User: How can a binder cover a greasy patch bordered by charges of both signs? That is the problem at this largely helical site on a NifU-like protein from Actinomycetes.

Target: MGSVAEELVAQFDTMVRRDGGAVRLVSEGPDRIEVAYRPGSAGPDCSDDVCVLPQNELATLMAETLGRRSPGTELVVTVAP

Starting nanobody: QVQLVETGGGLVQAGGSLRLSCATSGFFFRYTTMGWYRQAPGKERELVASITSDGTTNYADSVKGRFTISRDNAKNTISLEMNSLKPDDTAVYYCNIWLEFIGEPLNWGQGTQVTVSS

In silico complex, binder last:
């Protein structure tokens, strides 16, 4: 069992693992979640960097999902190795 | 925000064919299951066909053998080739996408009307 933040991070980490990426929870506050995103590389069905999920697209997907689960909570996504 | 644009609808005689297309943008496409749904007036929206990220398809019994779903991950599109159309296929057709690991739909398009006359 985990918080909304922990569940969100685990799901998106699972999604990006397909391309060697990772998402981890950095901090969780009452109205704010901070996560770190390490972008992956192109998968077997994709031969260049256009298949890497950009930070801005990950942030958009995570924010939309968070907004349905915990309205009013701010999401911050940073890129980290 | 994820945007979906359906095209290809229209008026066709029974026995005819149409090809619907749905396009989106972004780099998340390979994480998705995509599908075509339809809704006739006064009825609930029903799944017509779906295709997973790895290409596995599923069809409603009412369209098996007549409709073919396909996807082009390089162009961020899915298509529905509809053959042997019947008046009962008349509906607004919508495309939708799901992130496979999240289990929630991302968005719906505005739909495209398909009308099959007898």
């Amino acid at each position: 069992m985990g918080s909304v933040a922990e569940e969100l991070v685990a799901q998106f980490d699972t999604m990006v693992r397909r391309d060697g990426g990772a998402v981890r929870l950095v901090s969780e506050g009452p109205d704010r979640i901070e996560v770190a995103y390490r972008p992956g590389s192109a998968g077997p069905d994709c031969s260049d960097d256009v298949c890497v999920l950009p930070q801005n697209e990950l942030a958009t997907l995570m924010a939309e999902t968070l907004g349905r689960r915990s309205p009013g909570t701010e999401l911050v996504v940073t890129v980290a190795p | 925000q994820v945007q979906l644009v359906e095209t290809g609808g229209g008026l066709v005689q029974a026995g005819g064919s149409l090809r619907l297309s749905c396009a989106t943008s972004g780099f998340f496409f390979r994480y998705t299951t995509m599908g075509w749904y339809r809704q006739a007036p006064g009825k609930e929206r029903e799944l017509v066909a779906s295709i997973t990220s790895d290409g596995t398809t599923n069809y409603a019994d009412s369209v098996k053998g007549r409709f073919t779903i396909s996807r082009d991950n390089a162009k961020n599109t899915i298509s529905l080739e509809m053959n042997s159309l019947k008046p009962d296929d008349t509906a607004v057709y919508y495309c939708n996408i799901w992130l496979e690991f999240i289990g929630e739909p991302l968005n719906w398009g505005q739909g495209t009307q398909v009308t099959v006359s007898s």

Advisor: It has to bury nonpolar surface while accommodating the charged rim. Here the binder's CDR1 and CDR3 loops cover target F12, M15, L53 and L61, which are flanked by R18, D19, E57, R68 and R69. Numbering is sequential along each chain, not by an antibody scheme. The structures are computed, so every binding effect is a prediction rather than a measurement.

User: Binder I102 in CDR3 rests against target Q11 and F12. What would you expect I102D to do to binding?

Advisor: Probably strengthen it, so this substitution is kept. D102 forms salt bridges with target R68 and R69. Pairing with both arginines seems to outweigh the loss of bridges from binder E100 to target R18 and binder E104 to target R68.

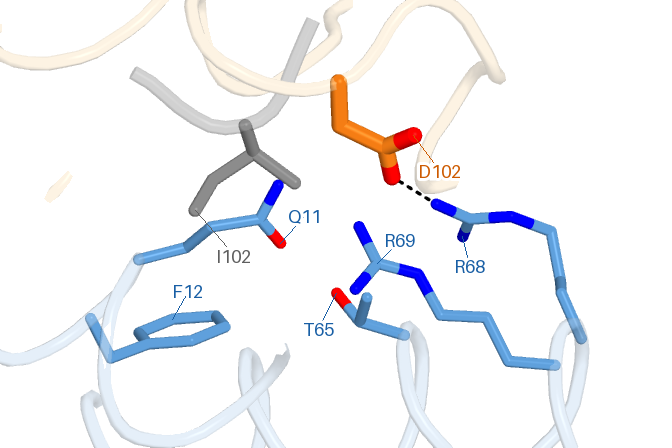
I102D, with the old side chain gray, the new one orange, and target Q11, F12, R68 and R69 blue. Dashes in these pictures mark polar contacts in a single prediction; the text follows the consensus of the predictions, so the two can differ.

User: Binder Y31 in CDR1 contacts target M15, R18 and L53 and hydrogen-bonds to D19. Is Y31Q beneficial, detrimental or neutral?

Advisor: Strongly detrimental, by prediction. No reliable bound arrangement emerges. Glutamine can hydrogen-bond, but presumably cannot replace the ring's broad packing surface.

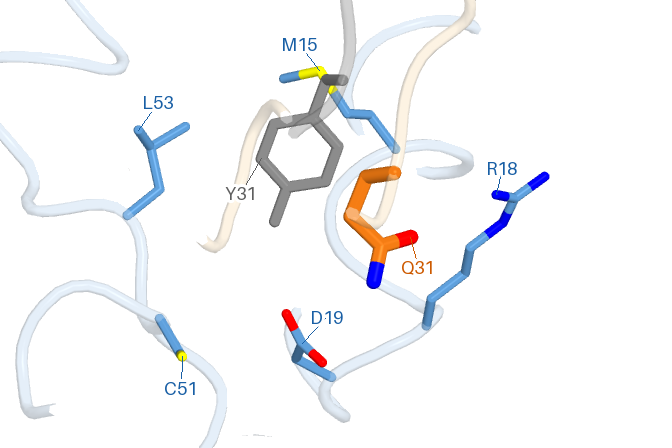
Y31Q beside target M15, R18, D19 and L53.

User: Is Y31R, at that same spot, likely to hurt when combined with E104W? Binder E104 in CDR3 lies against target R68.

Advisor: Yes, it likely hurts badly, and the binder's placement becomes uncertain. Arginine may be unwelcome beside target R18, though the bulky tryptophan could also contribute.

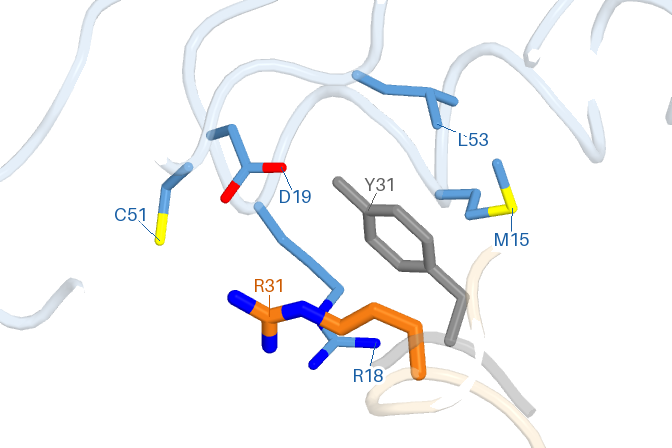
Y31R laid onto the earlier design's pose, near target M15, R18 and D19.

User: Binder P105 in CDR3 makes a backbone hydrogen bond to target R68. If we make P105S and replace the tyrosine through Y31L, do we lose affinity?

Advisor: Yes, predicted affinity falls sharply, with no trustworthy pose. Leucine is greasy but cannot hydrogen-bond to target D19, and removing proline may loosen the loop. This trial cannot separate the two.

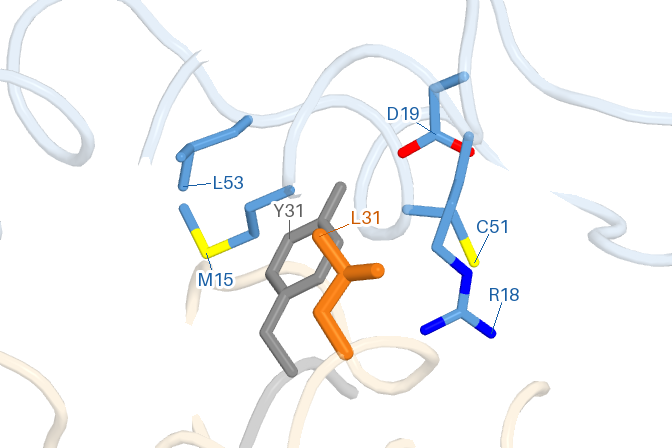
Y31L among target M15, R18, D19 and L53.

User: Binder F101 in CDR3 nestles against target Q11, F12 and M15. Does F101Y weaken or strengthen the grip?

Advisor: It weakens the predicted grip. There is no dependable pose to inspect, but the added hydroxyl may be costly to bury on this mostly nonpolar surface.

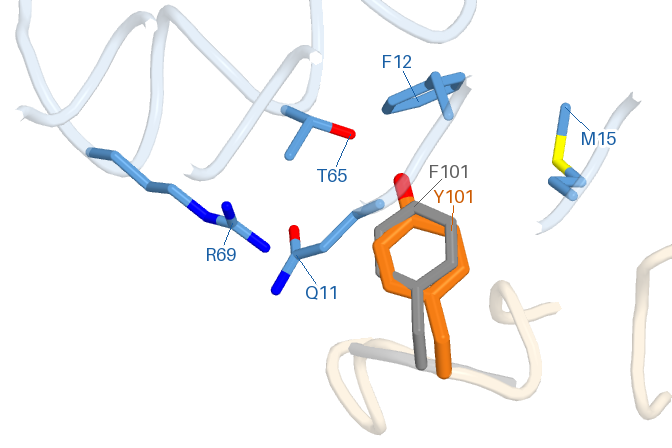
F101Y near target Q11, F12 and M15.

User: Binder L99 in CDR3 touches target F12 and L61. What do you expect from L99K together with F101T, which removes that nearby ring?

Advisor: Probably weaker binding. K99 keeps target L61 and pairs with E64, while T101 touches target F12 and M15. The binder shifts, its F28 replacing its F27 against target L53 and P54. The new salt bridge apparently cannot repay the disturbed packing.

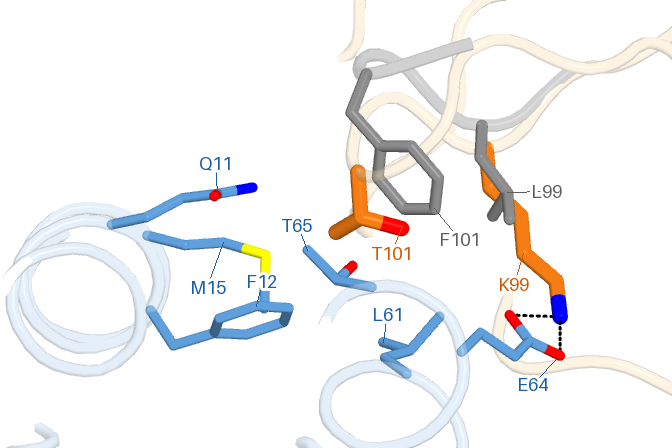
F101T and L99K near target F12, M15, L61 and E64, with the old binder laid onto the new pose.

User: Binder F27 in CDR1 covers target V50, L53, P54 and E57, while binder D54 in CDR2 has no lasting contact. Which label fits F27R with D54G: beneficial, detrimental or neutral?

Advisor: Beneficial in the prediction, and both join I102D in the best design so far. R27 hydrogen-bonds to the backbone of target D49 and V52, retaining contact with V50 and P54 and a backbone bond to E57. Arginine plausibly suits this target loop because its stem packs while its tip reaches carbonyls, although D54G may contribute.

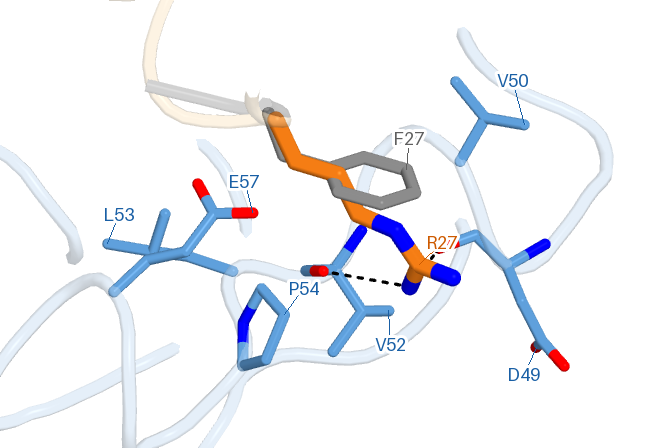
F27R alongside target D49, V50, V52, P54 and E57.

User: Binder G26 in CDR1 grazes target E57, and binder L106 in CDR3 meets target L61. Are G26S and L106Q likely to hurt, combined with F101Y over target F12 and M15?

Advisor: Yes, probably severely, and no convincing complex emerges. F101Y is already unfavorable alone, and a polar side chain against target L61 may add to the cost.

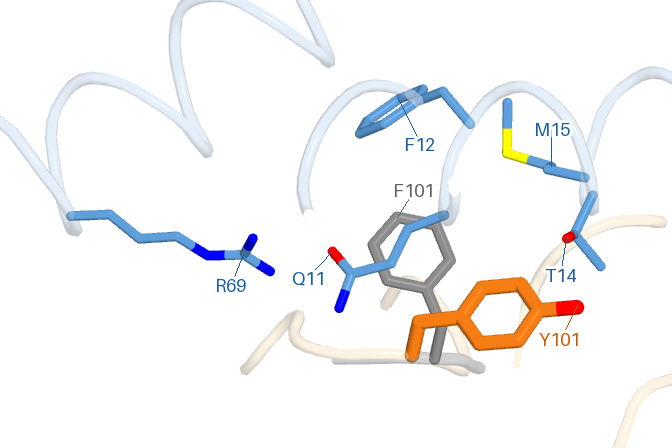
F101Y with target Q11, F12, T14 and M15.

User: Binder T32 in CDR1 has no persistent contact, and E100 in CDR3 only brushes target R18. Do T32V and E100D cost affinity?

Advisor: No, predicted affinity is about the same, and the pair is not adopted. V32 stays disengaged and D100 still brushes target R18, which may explain the indifference, although binder L106 loses contact with target L61.

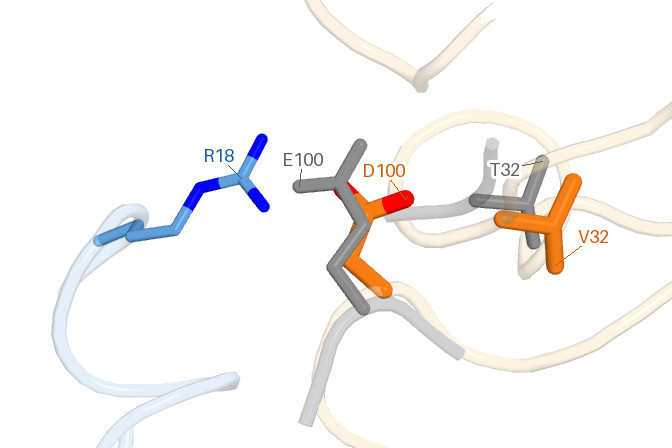
E100D and T32V, shown with target R18.

User: Neither binder T52 in CDR2 nor W98 in CDR3 steadily touches the target. Do T52S and W98R, with E100D again, weaken or strengthen the grip?

Advisor: They strengthen the modelled grip, and all three are carried forward. None gains a firm contact, though binder L99 now reaches target M15. The effect may be indirect, as the contacts do not clearly explain it.

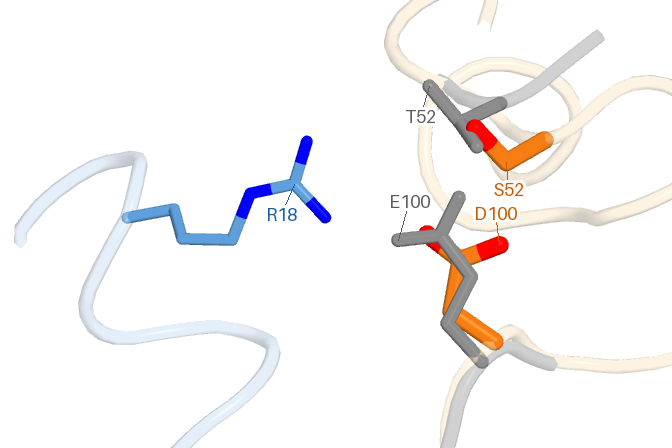
E100D and T52S, shown with target R18.

User: Binder G26 skims target E57, binder R27 holds the target loop, and binder F28 touches target L61 and makes a backbone bond to E57. What should G26R, R27I and F28D do together?

Advisor: Probably weaken binding greatly. R26 still only skims, I27 lets go of the loop, and D28 sits near target E57. Lost hydrogen bonds and repulsion between acids are both plausible causes.

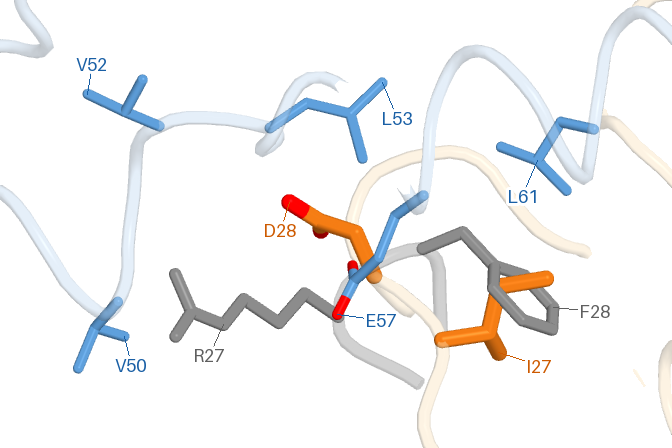
R27I and F28D near target V50, V52, E57 and L61, with the old binder laid onto the new pose.

User: How would you label G26E alone, at that glancing contact with target E57: beneficial, detrimental or neutral?

Advisor: Detrimental, as computed. E26 finds no stable partner. Binder R27 gains a salt bridge to target E57 but loses its V50 contact and backbone bonds with V52 and E57. Replacing glycine may pull its neighbor out of position.

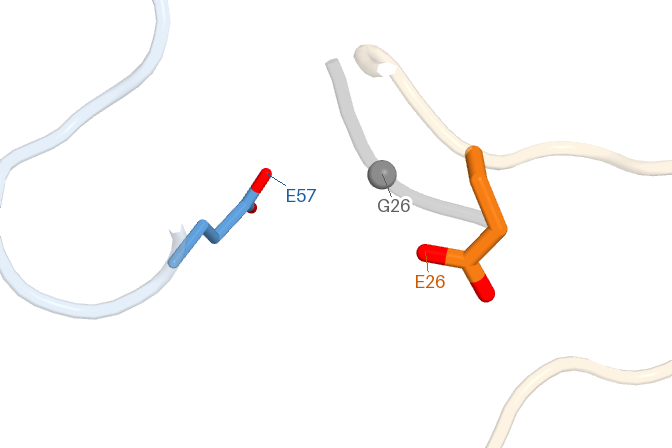
G26E near target E57.

User: Is G26Y likely to hurt together with D100R, where the binder lightly touches target R18?

Advisor: Yes, it likely hurts a great deal. Y26 hydrogen-bonds to target E64, but the pose moves and binder R27 loses target D49, V50 and V52. R100 also sits near target R18, so repulsion may compound the displacement.

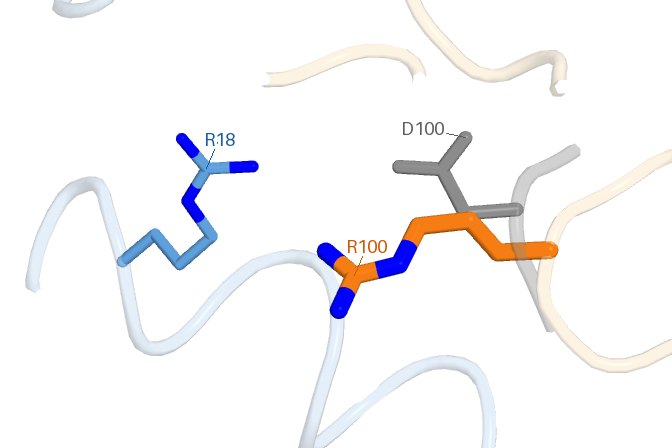
D100R beside target R18.

User: Binder L99 now sits among target F12, M15 and L61. If we make L99F, plus G26S beside target E57, do we lose affinity?

Advisor: Yes, computed affinity drops steeply. F99 touches the same residues and S26 has no steady partner, while binder R27 loses its hydrogen bonds to target D49, V52 and E57. Either the missing glycine or the larger ring could be responsible.

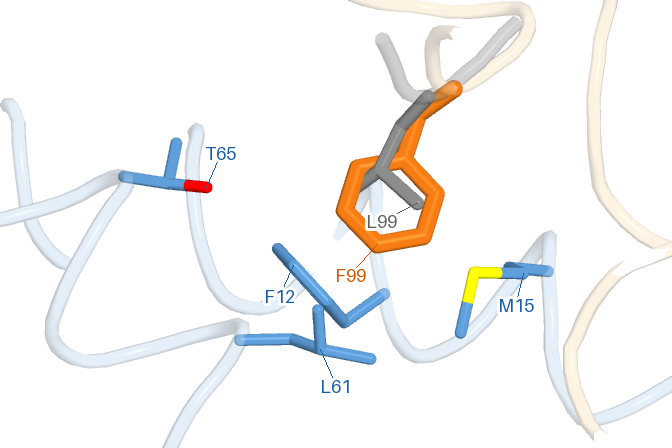
L99F among target F12, M15, L61 and T65.

User: Binder F28 leans on target L61 and has that backbone bond to E57. Does F28N weaken or strengthen the grip?

Advisor: It is predicted to weaken it. N28 still touches target L61, but the backbone bond is gone. A small amide is probably a poorer partner for leucine than a phenyl ring.

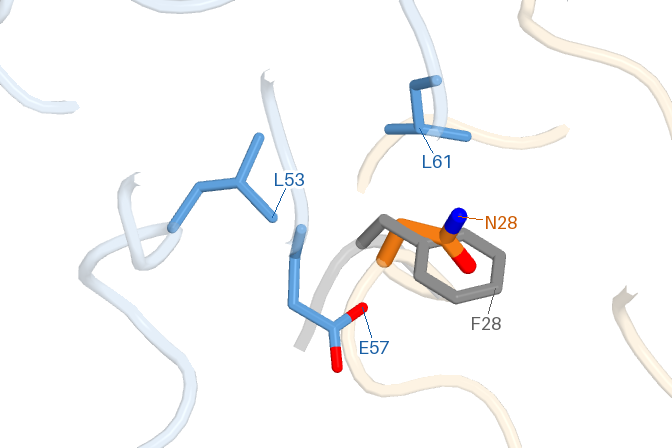
F28N near target L53, E57 and L61.

User: Binder R27 holds the target loop, F101 covers target Q11, F12 and M15, and binder L106 meets target L61. What do you expect from R27N, F101W and L106N?

Advisor: Probably much weaker binding, and the binder cannot be placed with confidence. Asparagine may be too short at 27 and too polar at 106, and tryptophan too large at 101, but none is tested alone.

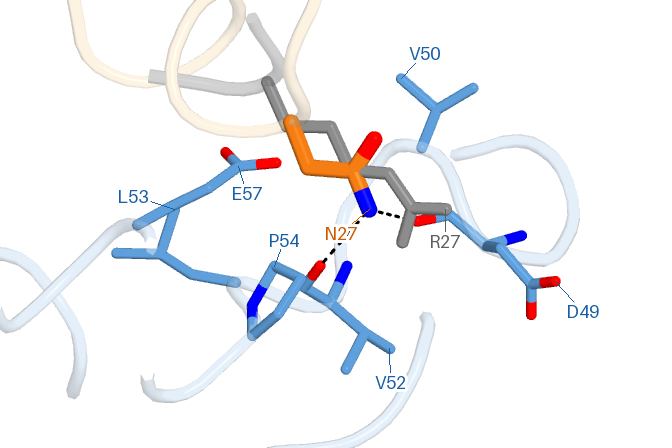
R27N beside target D49, V50, V52 and E57.

User: Binder Y31 still lies on target M15, R18 and L53 and bonds to D19. Is Y31G, with G26V beside target E57, beneficial, detrimental or neutral?

Advisor: Highly detrimental in the prediction. V26 rests on target E57, but G31 hardly reaches target M15 and R18, and binder F28 loses its hold on target E57 and L61. Removing the ring likely leaves a gap, consistent with the other Y31 variants.

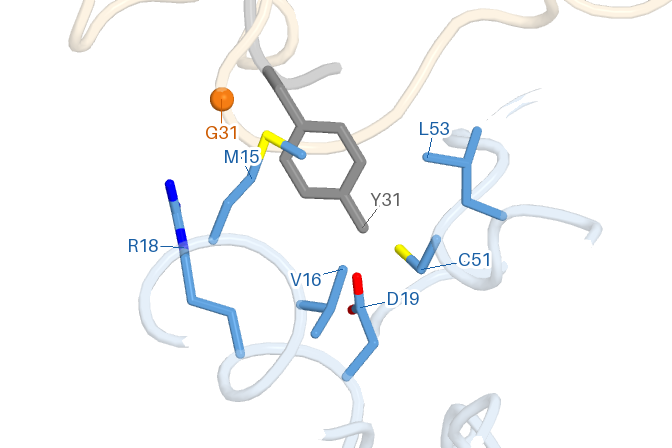
Y31G near target M15, R18, D19 and L53.

User: Is F101T alone likely to hurt, replacing the ring against target Q11, F12 and M15?

Advisor: Yes, it likely hurts. T101 hydrogen-bonds to target Q11 but gives up the packing against F12 and M15, suggesting that nonpolar coverage matters more here.

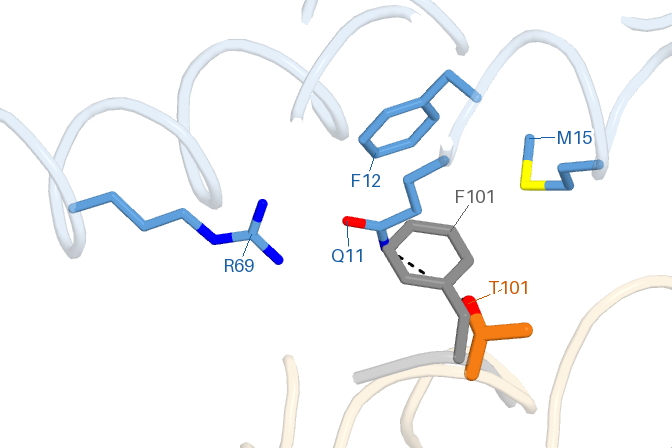
F101T beside target Q11, F12 and M15.

User: Which design is best overall?

Advisor: The one carrying F27R, T52S, D54G, W98R, E100D and I102D. It is predicted to bind far better than the start, with moderate confidence in its interface.

Final nanobody: QVQLVETGGGLVQAGGSLRLSCATSGRFFRYTTMGWYRQAPGKERELVASISSGGTTNYADSVKGRFTISRDNAKNTISLEMNSLKPDDTAVYYCNIRLDFDGEPLNWGQGTQVTVSS

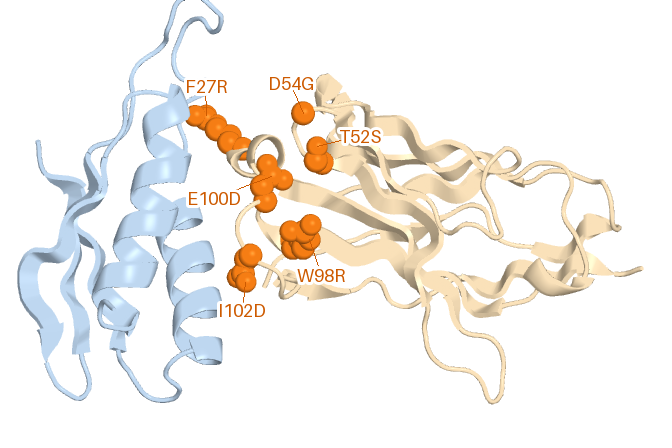
The whole final complex, with the target pale blue, the binder pale orange, and side chains that differ from the start as orange spheres.

User: So what does this target want from a binder?

Advisor: The predictions favor a nonpolar center, with binder F28, L99, F101 and L106 covering target F12, M15 and L61. They also favor tyrosine at binder position 31, whose ring packs while its hydroxyl can reach target D19. Around the rim, binder R27 bonds to the target loop's backbone, binder R30 pairs with target D19, and binder D102 pairs with target R68 and R69.

They favor keeping binder G26, since every variant replacing it fares worse, though only G26E isolates that position. They disfavor removing the Y31 ring, making the central side chains more polar and, more tentatively, enlarging them or placing like charges beside target R18 or E57. A new polar contact seems to help only when the central packing and the hold on the target loop survive.